# A nanobody against a BON domain: recognition along a strand and a helix

A glutamate projects from a helix of the target, a BON domain-containing protein from the Rhizobium/Agrobacterium group, and sets a negative charge beside a stretch of chain rich in arginine. Here a nanobody directed at this site is changed step by step, and each variant is compared with the working design, the best one so far. All structures and effects are computed rather than measured, with each effect drawn from a comparison of predicted interfaces.

Target sequence: MVFKAATFHGIAPTIESENAMRSALECEVANALAVAGGLDASDVTVTAVGQEIRLAGTVATSDEVRRASAVAEAMPGVRLVRNRILVG

Starting nanobody: QVQLVESGGGLVQAGGTLKLSCAASGSIIPFKSMAWYRQAPGKQRELVASITSRGTIKYADSVKGRFTISKDNAENTLYLRMNSLKPEDTAVYYCKAVQIRGDEWLYYWGQGTQVTVSS

This is the structural model for those sequences.
Amino acid sequence: MVFKAATFHGIAPTIESENAMRSALECEVANALAVAGGLDASDVTVTAVGQEIRLAGTVATSDEVRRASAVAEAMPGVRLVRNRILVG
Amino acid sequence: QVQLVESGGGLVQAGGTLKLSCAASGSIIPFKSMAWYRQAPGKQRELVASITSRGTIKYADSVKGRFTISKDNAENTLYLRMNSLKPEDTAVYYCKAVQIRGDEWLYYWGQGTQVTVSS
């Protein structure tokens, strides 16, 4: 672990502007998952990289895995969804 | 990088025919399924037709008997032959491809091609 000694005296790492835009899309997708019918998304994580949405975590059923993909796919600007959600 | 590029859209009179193509590039892994979706202004995107790697085909009720989905045996190009077109078929048509890589599912979308059917 080498995060601190080189450039770091208690200063938080800077957040890139690219990360800020990614956070907005992540929030939109996460909100859509939270309100989607037929899906308990409490254990689902969402990451956005450009126009790509990555889904991970767990849901109760395989239908919910597919539902999560469908919700993410429908969001404006999404061109690729990578779904690694497990049934657990 | 996988890319899907749709073509073949355009303006056509009601009762006419169009053939859409979706060229898939950048993948050496076969797709599990491919599909056509469409979105009219102010409406949600809807499935038009899908085809799986096993050859299972599905159509939306609104296009059955008029549209035909097919896939090139080389597995790189998806087609949609649209006969007896109606103004209600006016929409942007999108190609979708589904792939499994390891333990993750990948859903790719093209940018779409406009189809306009005039009365």

Numbering runs sequentially along each chain and follows no antibody scheme. In the starting model, the binder's CDR3 and the framework just after it lie alongside the target like an added β-strand. Binder W105, Y107 and W109 form backbone hydrogen bonds with target N83, V81 and R79, respectively. The target's helical glutamate, E73, is met by binder R45, K96, Y107 and W109.

## Step 1: D103V/L106I

The CDR3 pair D103V/L106I is predicted to destabilize the complex severely. In the working design, binder D103 only grazes target N83 and R84, while L106 rests against target L80 and R82. The variant cannot be placed reliably, so its contacts are unknown. Both new side chains branch close to the backbone and may fit poorly, but their effects cannot be separated.

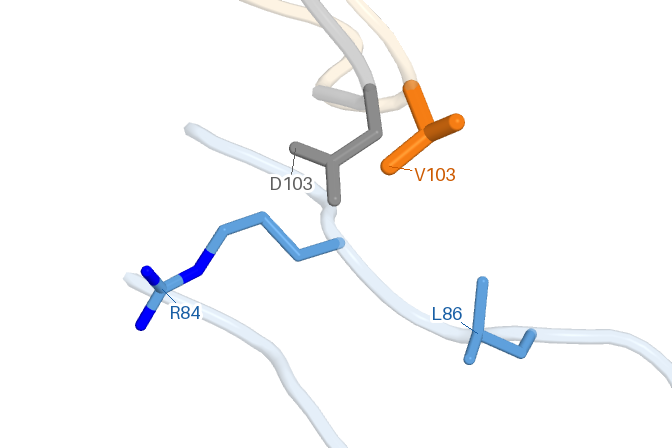
D103V is overlaid near target R84 and L86, with the old side chain in gray, the new one in orange and target residues in blue. In every panel, a dashed line is a polar contact in that particular model; a bond that most other predictions lack is treated as absent in the text.

## Step 2: L106M/Y108L

For L106M/Y108L, the predicted effect is strongly negative. Binder L106 and Y108 project from the same face of the CDR3 strand, where both meet target L80. With methionine and leucine in their place, no dependable arrangement emerges. Since both replacements are hydrophobic, this patch probably depends on shape as well as nonpolar character.

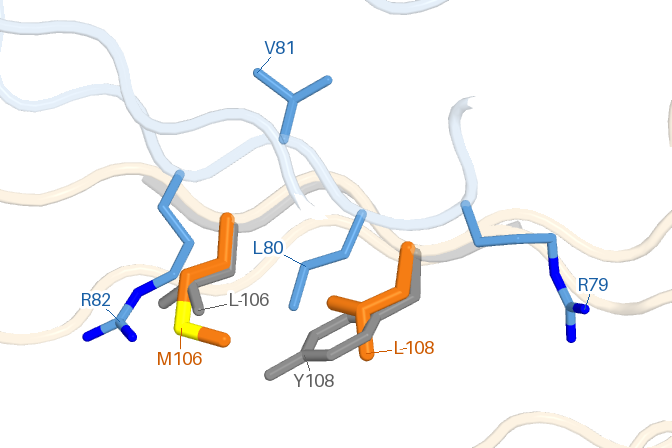
L106M/Y108L is shown with target R79, L80, V81 and R82.

## Step 3: K96F

K96F, at the base of CDR3, has a large negative predicted effect. The binder's lysine forms a salt bridge with target E73, whereas the phenylalanine variant has no well-defined position on the target. Losing the glutamate's charge partner is a likely cause, although a rigid ring could also crowd its neighbors.

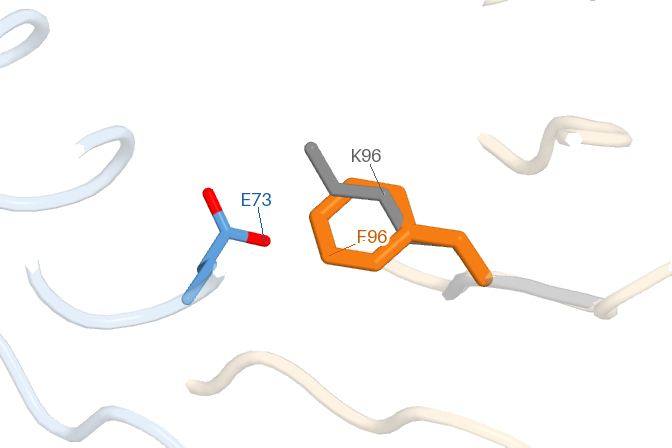
An overlay shows K96F beside target E73.

## Step 4: E104L/Y107E

Together, E104L/Y107E are predicted to destabilize the complex greatly. Binder E104 forms a salt bridge with target R82 and leans on R84, while binder Y107 lies against target S69, E73 and V81. The variant yields no trustworthy contacts. It removes a charge pair and puts an acid where it would face E73, and either change could be costly.

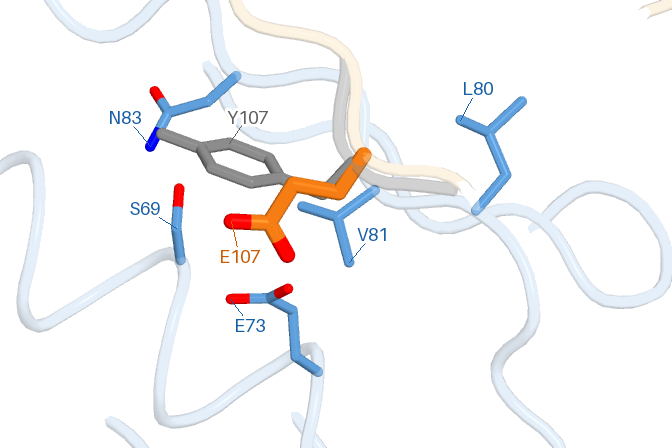
Y107E is overlaid among target S69, E73, L80, V81 and N83.

## Step 5: D103Q/Y108V

The predicted effect of D103Q/Y108V is sharply negative. Binder D103 sits at the fringe of the interface and Y108 covers target L80, but once both are replaced the nanobody's placement becomes uncertain. Valine may be too short to cover the leucine as the ring does, though a contribution from glutamine cannot be excluded.

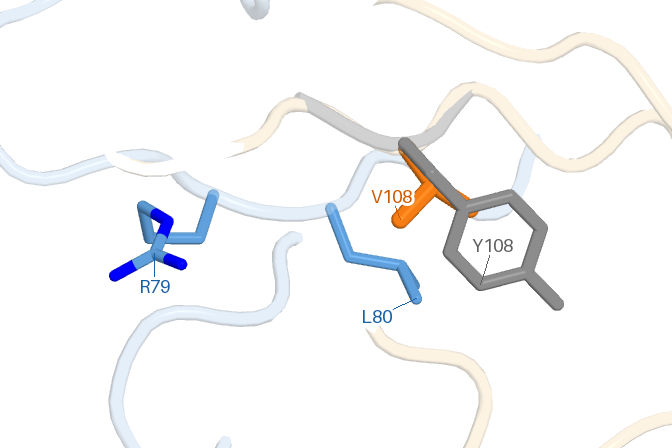
Y108V appears next to target R79 and L80.

## Step 6: W105L

On its own, W105L is predicted to be highly destabilizing. Binder W105 engages target N83 through a hydrogen bond between backbones, which leucine could in principle also make. Yet the variant finds no convincing fit. The contacts do not explain this, and the side chain may instead act on the conformation of CDR3.

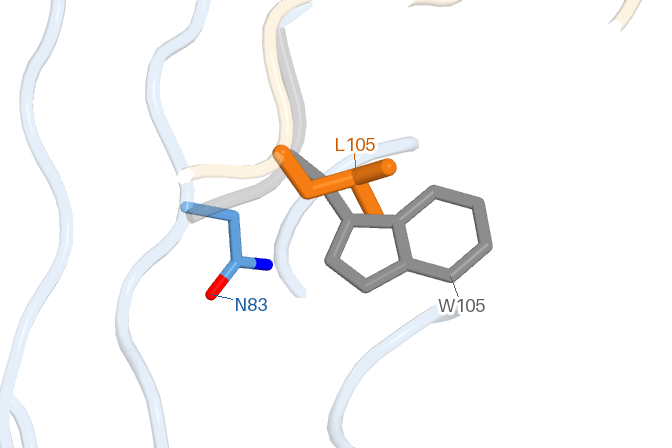
An overlay shows W105L opposite target N83.

## Step 7: E104Q

E104Q carries a large negative predicted effect. The binder's glutamate contacts target R82 and R84, forming a salt bridge with the former, and the glutamine variant cannot be positioned with confidence. Glutamine keeps nearly the same size and can still form hydrogen bonds, so the result points to the negative charge as what suits these arginines.

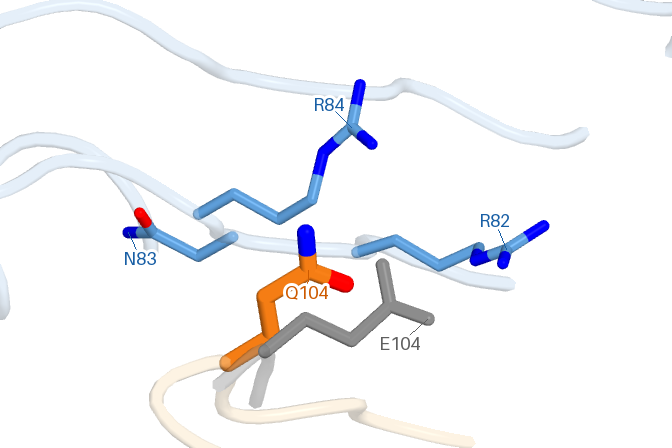
E104Q is overlaid beside target R82, N83 and R84.

## Step 8: Y108S

With Y108S, the complex is predicted to be far less stable. Binder Y108 lies against target L80, and no reliable model of the interface remains after its replacement. A small polar serine presumably leaves the leucine uncovered. This single substitution shows that position 108 is sensitive in itself, which steps 2 and 5 could only suggest.

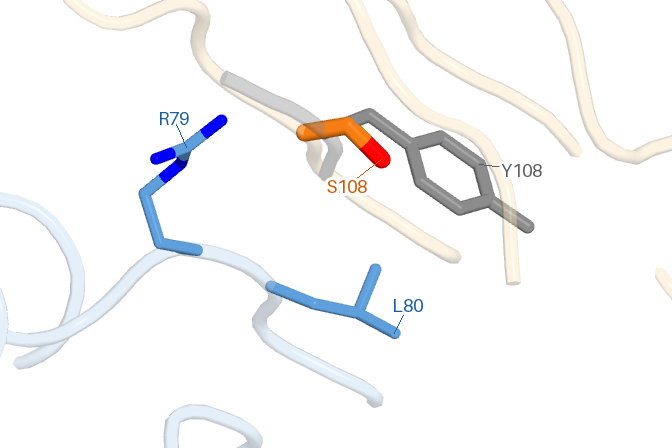
Y108S is shown with target R79 and L80.

## Step 9: Y107S

Y107S is predicted to destabilize the complex markedly. The binder's tyrosine spans target S69 and E73 on the helix and V81 on the strand, while its backbone bonds to that of V81. Where the serine variant would sit is unclear. Serine retains the backbone groups, so the likely loss is the broad ring that connects helix and strand.

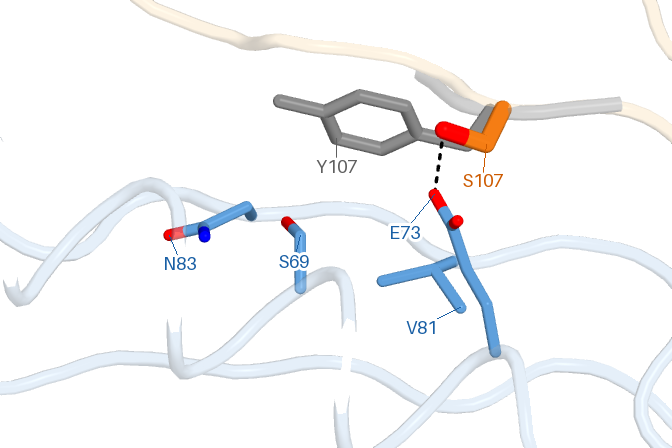
Y107S appears among target S69, E73, V81 and N83.

## Step 10: R101T/Y107H

For R101T/Y107H, the predicted effect is negative. Binder R101 lies near the like charge of target R82, whereas T101 makes no lasting target contact. Binder H107 keeps the tyrosine's packing against target S69, E73 and V81, retains the backbone bond, and adds a hydrogen bond to E73. Meanwhile, binder W109 loses its own hydrogen bond to E73.

Histidine may therefore just trade one bond for another while offering a smaller ring. The loss is milder than with serine, consistent with a preference for an aromatic residue, but the share due to R101T is unknown.

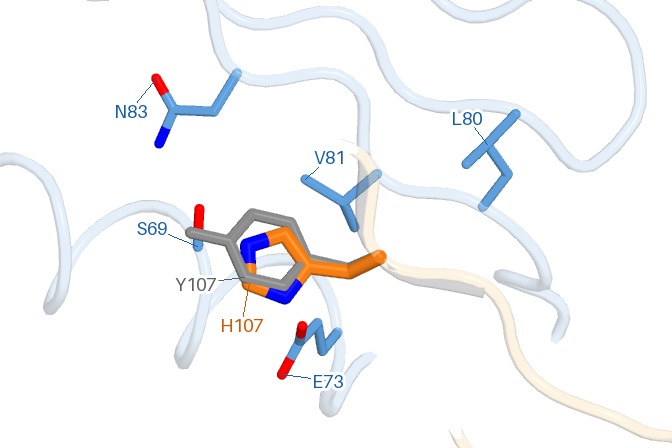
Y107H is shown with target S69, E73, L80, V81 and N83.

## Step 11: D103P

D103P is predicted to destabilize the complex. Binder D103 brushes target N83 and R84, and proline keeps only a faint contact with N83. So little contact changes that other causes seem plausible: proline restricts the CDR3 backbone, and it removes a negative charge near the target's arginines.

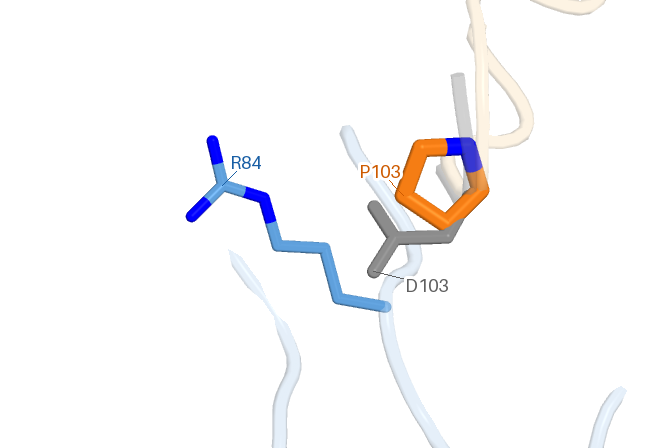
D103P appears near target R84.

## Step 12: D103G/L106P

A strongly negative predicted effect follows from D103G/L106P. Binder D103 is peripheral, but L106 sits within the paired strand, against target L80 and R82. The variant has no credible placement. Proline lacks an amide hydrogen and generally distorts strands, while glycine loosens loops, so either or both could upset the pairing.

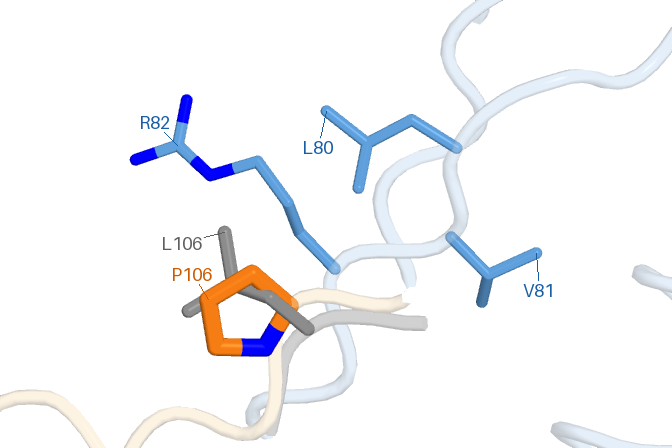
L106P is overlaid beside target L80, V81 and R82.

## Step 13: W105N

W105N is predicted to stabilize the complex, and it enters the working design. Binder N105 makes the same backbone hydrogen bond to target N83 as the tryptophan, so the contacts do not account for the gain. Given the result with leucine, size alone is no explanation either. A small polar side chain may favor a suitable loop shape or tolerate solvent better.

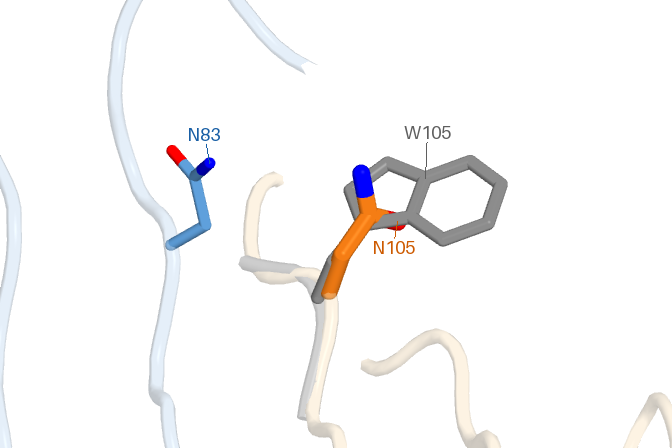
W105N is shown opposite target N83.

## Step 14: D103Y/Y107V

Against the new working design, D103Y/Y107V has a severely negative predicted effect. Binder D103 skims target N83 and R84, and Y107 covers target S69, E73 and V81, but the variant's contacts cannot be assigned. Valine suits strands yet probably lacks the reach of the ring. That reading agrees with step 9, although added bulk at 103 may also matter.

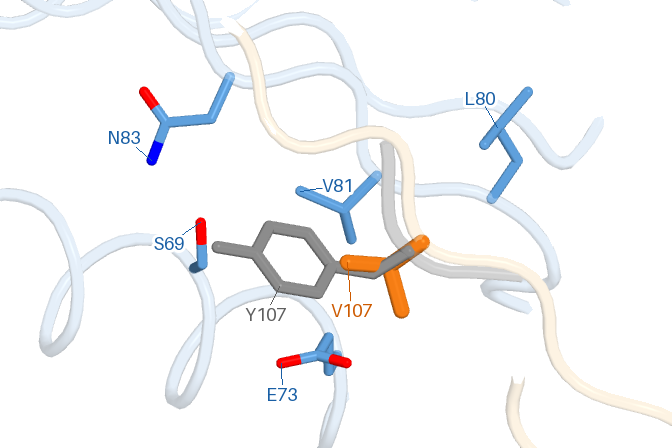
An overlay shows Y107V among target S69, E73, L80, V81 and N83.

## Step 15: S33A

In CDR1, S33A is predicted to destabilize the complex greatly. Neither serine nor alanine holds a steady contact with the target, but elsewhere the hydrogen bond from binder R45 to the backbone of target E73 disappears. The serine hydroxyl may help organize the nanobody's own structure. The contacts leave it unclear why the effect is so large.

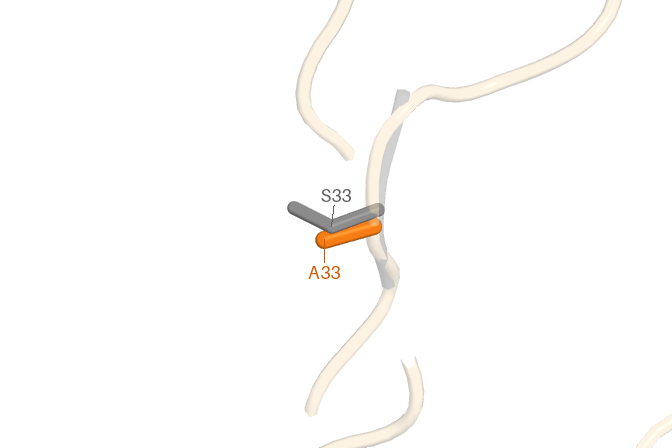
S33A is shown with no target residue close enough to be drawn.

## Step 16: R54G

R54G, in CDR2, leaves the predicted stability essentially unchanged and is not carried forward. Binder position 54 has no persistent contact with the target as either arginine or glycine. Removing a long, charged side chain to so little effect suggests that it contributes little to this interface.

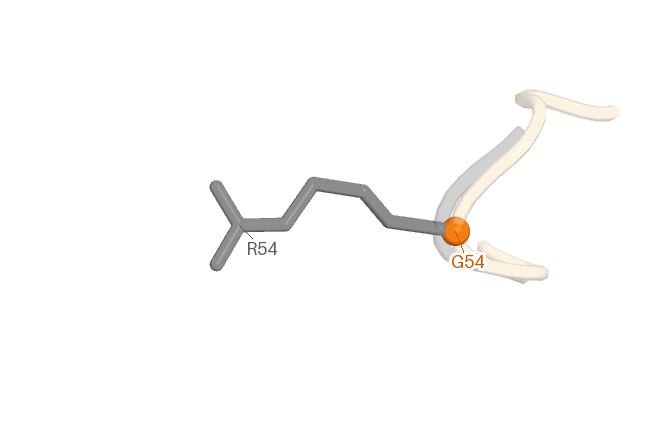
R54G is shown without any target residue in drawing range.

## Step 17: I29S/P30S

The predicted effect of I29S/P30S is positive, and both substitutions join W105N in the working design. These CDR1 positions make no steady target contact before or after, so the benefit appears to be indirect. Serines may relax the loop or reduce exposed hydrophobic surface, but neither substitution can be credited alone.

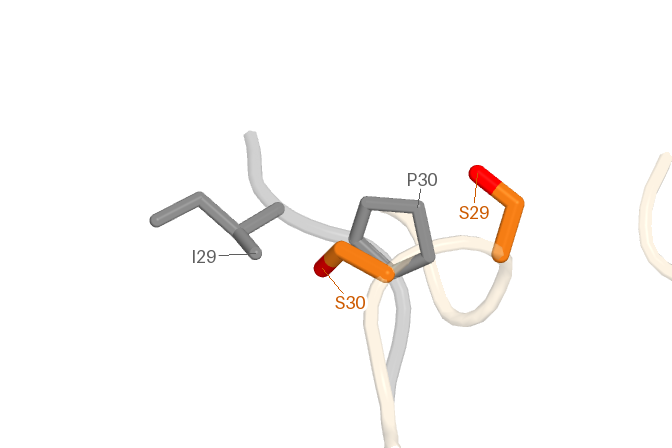
I29S/P30S is shown as an overlay, with no target residue near enough to be drawn.

## Step 18: L106M/Y107N

L106M/Y107N is predicted to be strongly destabilizing, and the working design stands. Binder M106 meets target L80 and R82 as leucine does. Binder N107 keeps the backbone bond to target V81 and gains a hydrogen bond to E73, but loses the tyrosine's packing against S69, E73 and V81. The new polar bond seems a poor exchange for that surface, although methionine may share in the loss.

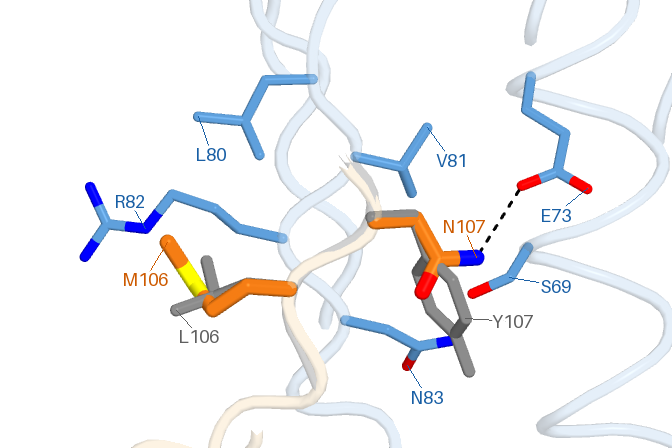
L106M/Y107N is shown with target S69, E73, L80, V81, R82 and N83.

## The final design: I29S/P30S/W105N

The best design overall carries I29S/P30S/W105N. It is predicted to form a much more stable complex than the starting nanobody, and its modelled interface is moderately confident.

Final nanobody: QVQLVESGGGLVQAGGTLKLSCAASGSISSFKSMAWYRQAPGKQRELVASITSRGTIKYADSVKGRFTISKDNAENTLYLRMNSLKPEDTAVYYCKAVQIRGDENLYYWGQGTQVTVSS

The strand pairing, the salt bridges and the packing around target L80 and E73 all persist. Binder L4 now makes a backbone hydrogen bond to target R79. The bond from binder R45 to target E73 is absent, which cautions against attributing the result of step 15 to its loss alone.

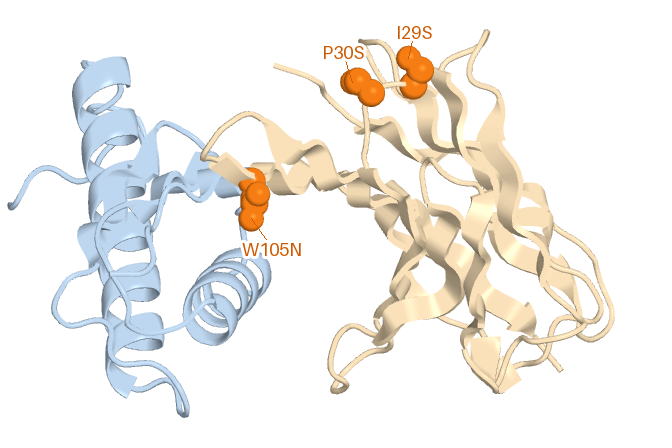
The whole final complex is shown with the target in pale blue, the binder in pale orange and the side chains of I29S/P30S/W105N as orange spheres.

## What this target wants from a binder

The predictions favor an extended binder strand whose positions 105, 107 and 109 pair with the backbone of target N83, V81 and R79. Along it, they favor a large aromatic side chain at 107 to span helix and strand, with tyrosine the best of those tried, and tyrosine at 108 over target L80. Leucine at 106 is the safest choice, although it is only ever replaced alongside another residue. Binder W109 and Q111 add packing against target R79 but remain untested.

Charge should match the site locally, with a positive side chain at binder 96 for target E73 and a negative one at 104 for target R82. At 105, asparagine is preferred to tryptophan, and leucine fares far worse than either. Away from the interface, the predictions favor serines at 29 and 30 together, and retention of S33.

The changes to avoid are neutralizing the salt bridges, shrinking the rings at 107 and 108, and putting proline at 103 or, probably, within the paired strand. The predicted gains here come from keeping the side chains that pack against the target and adjusting ones that do not.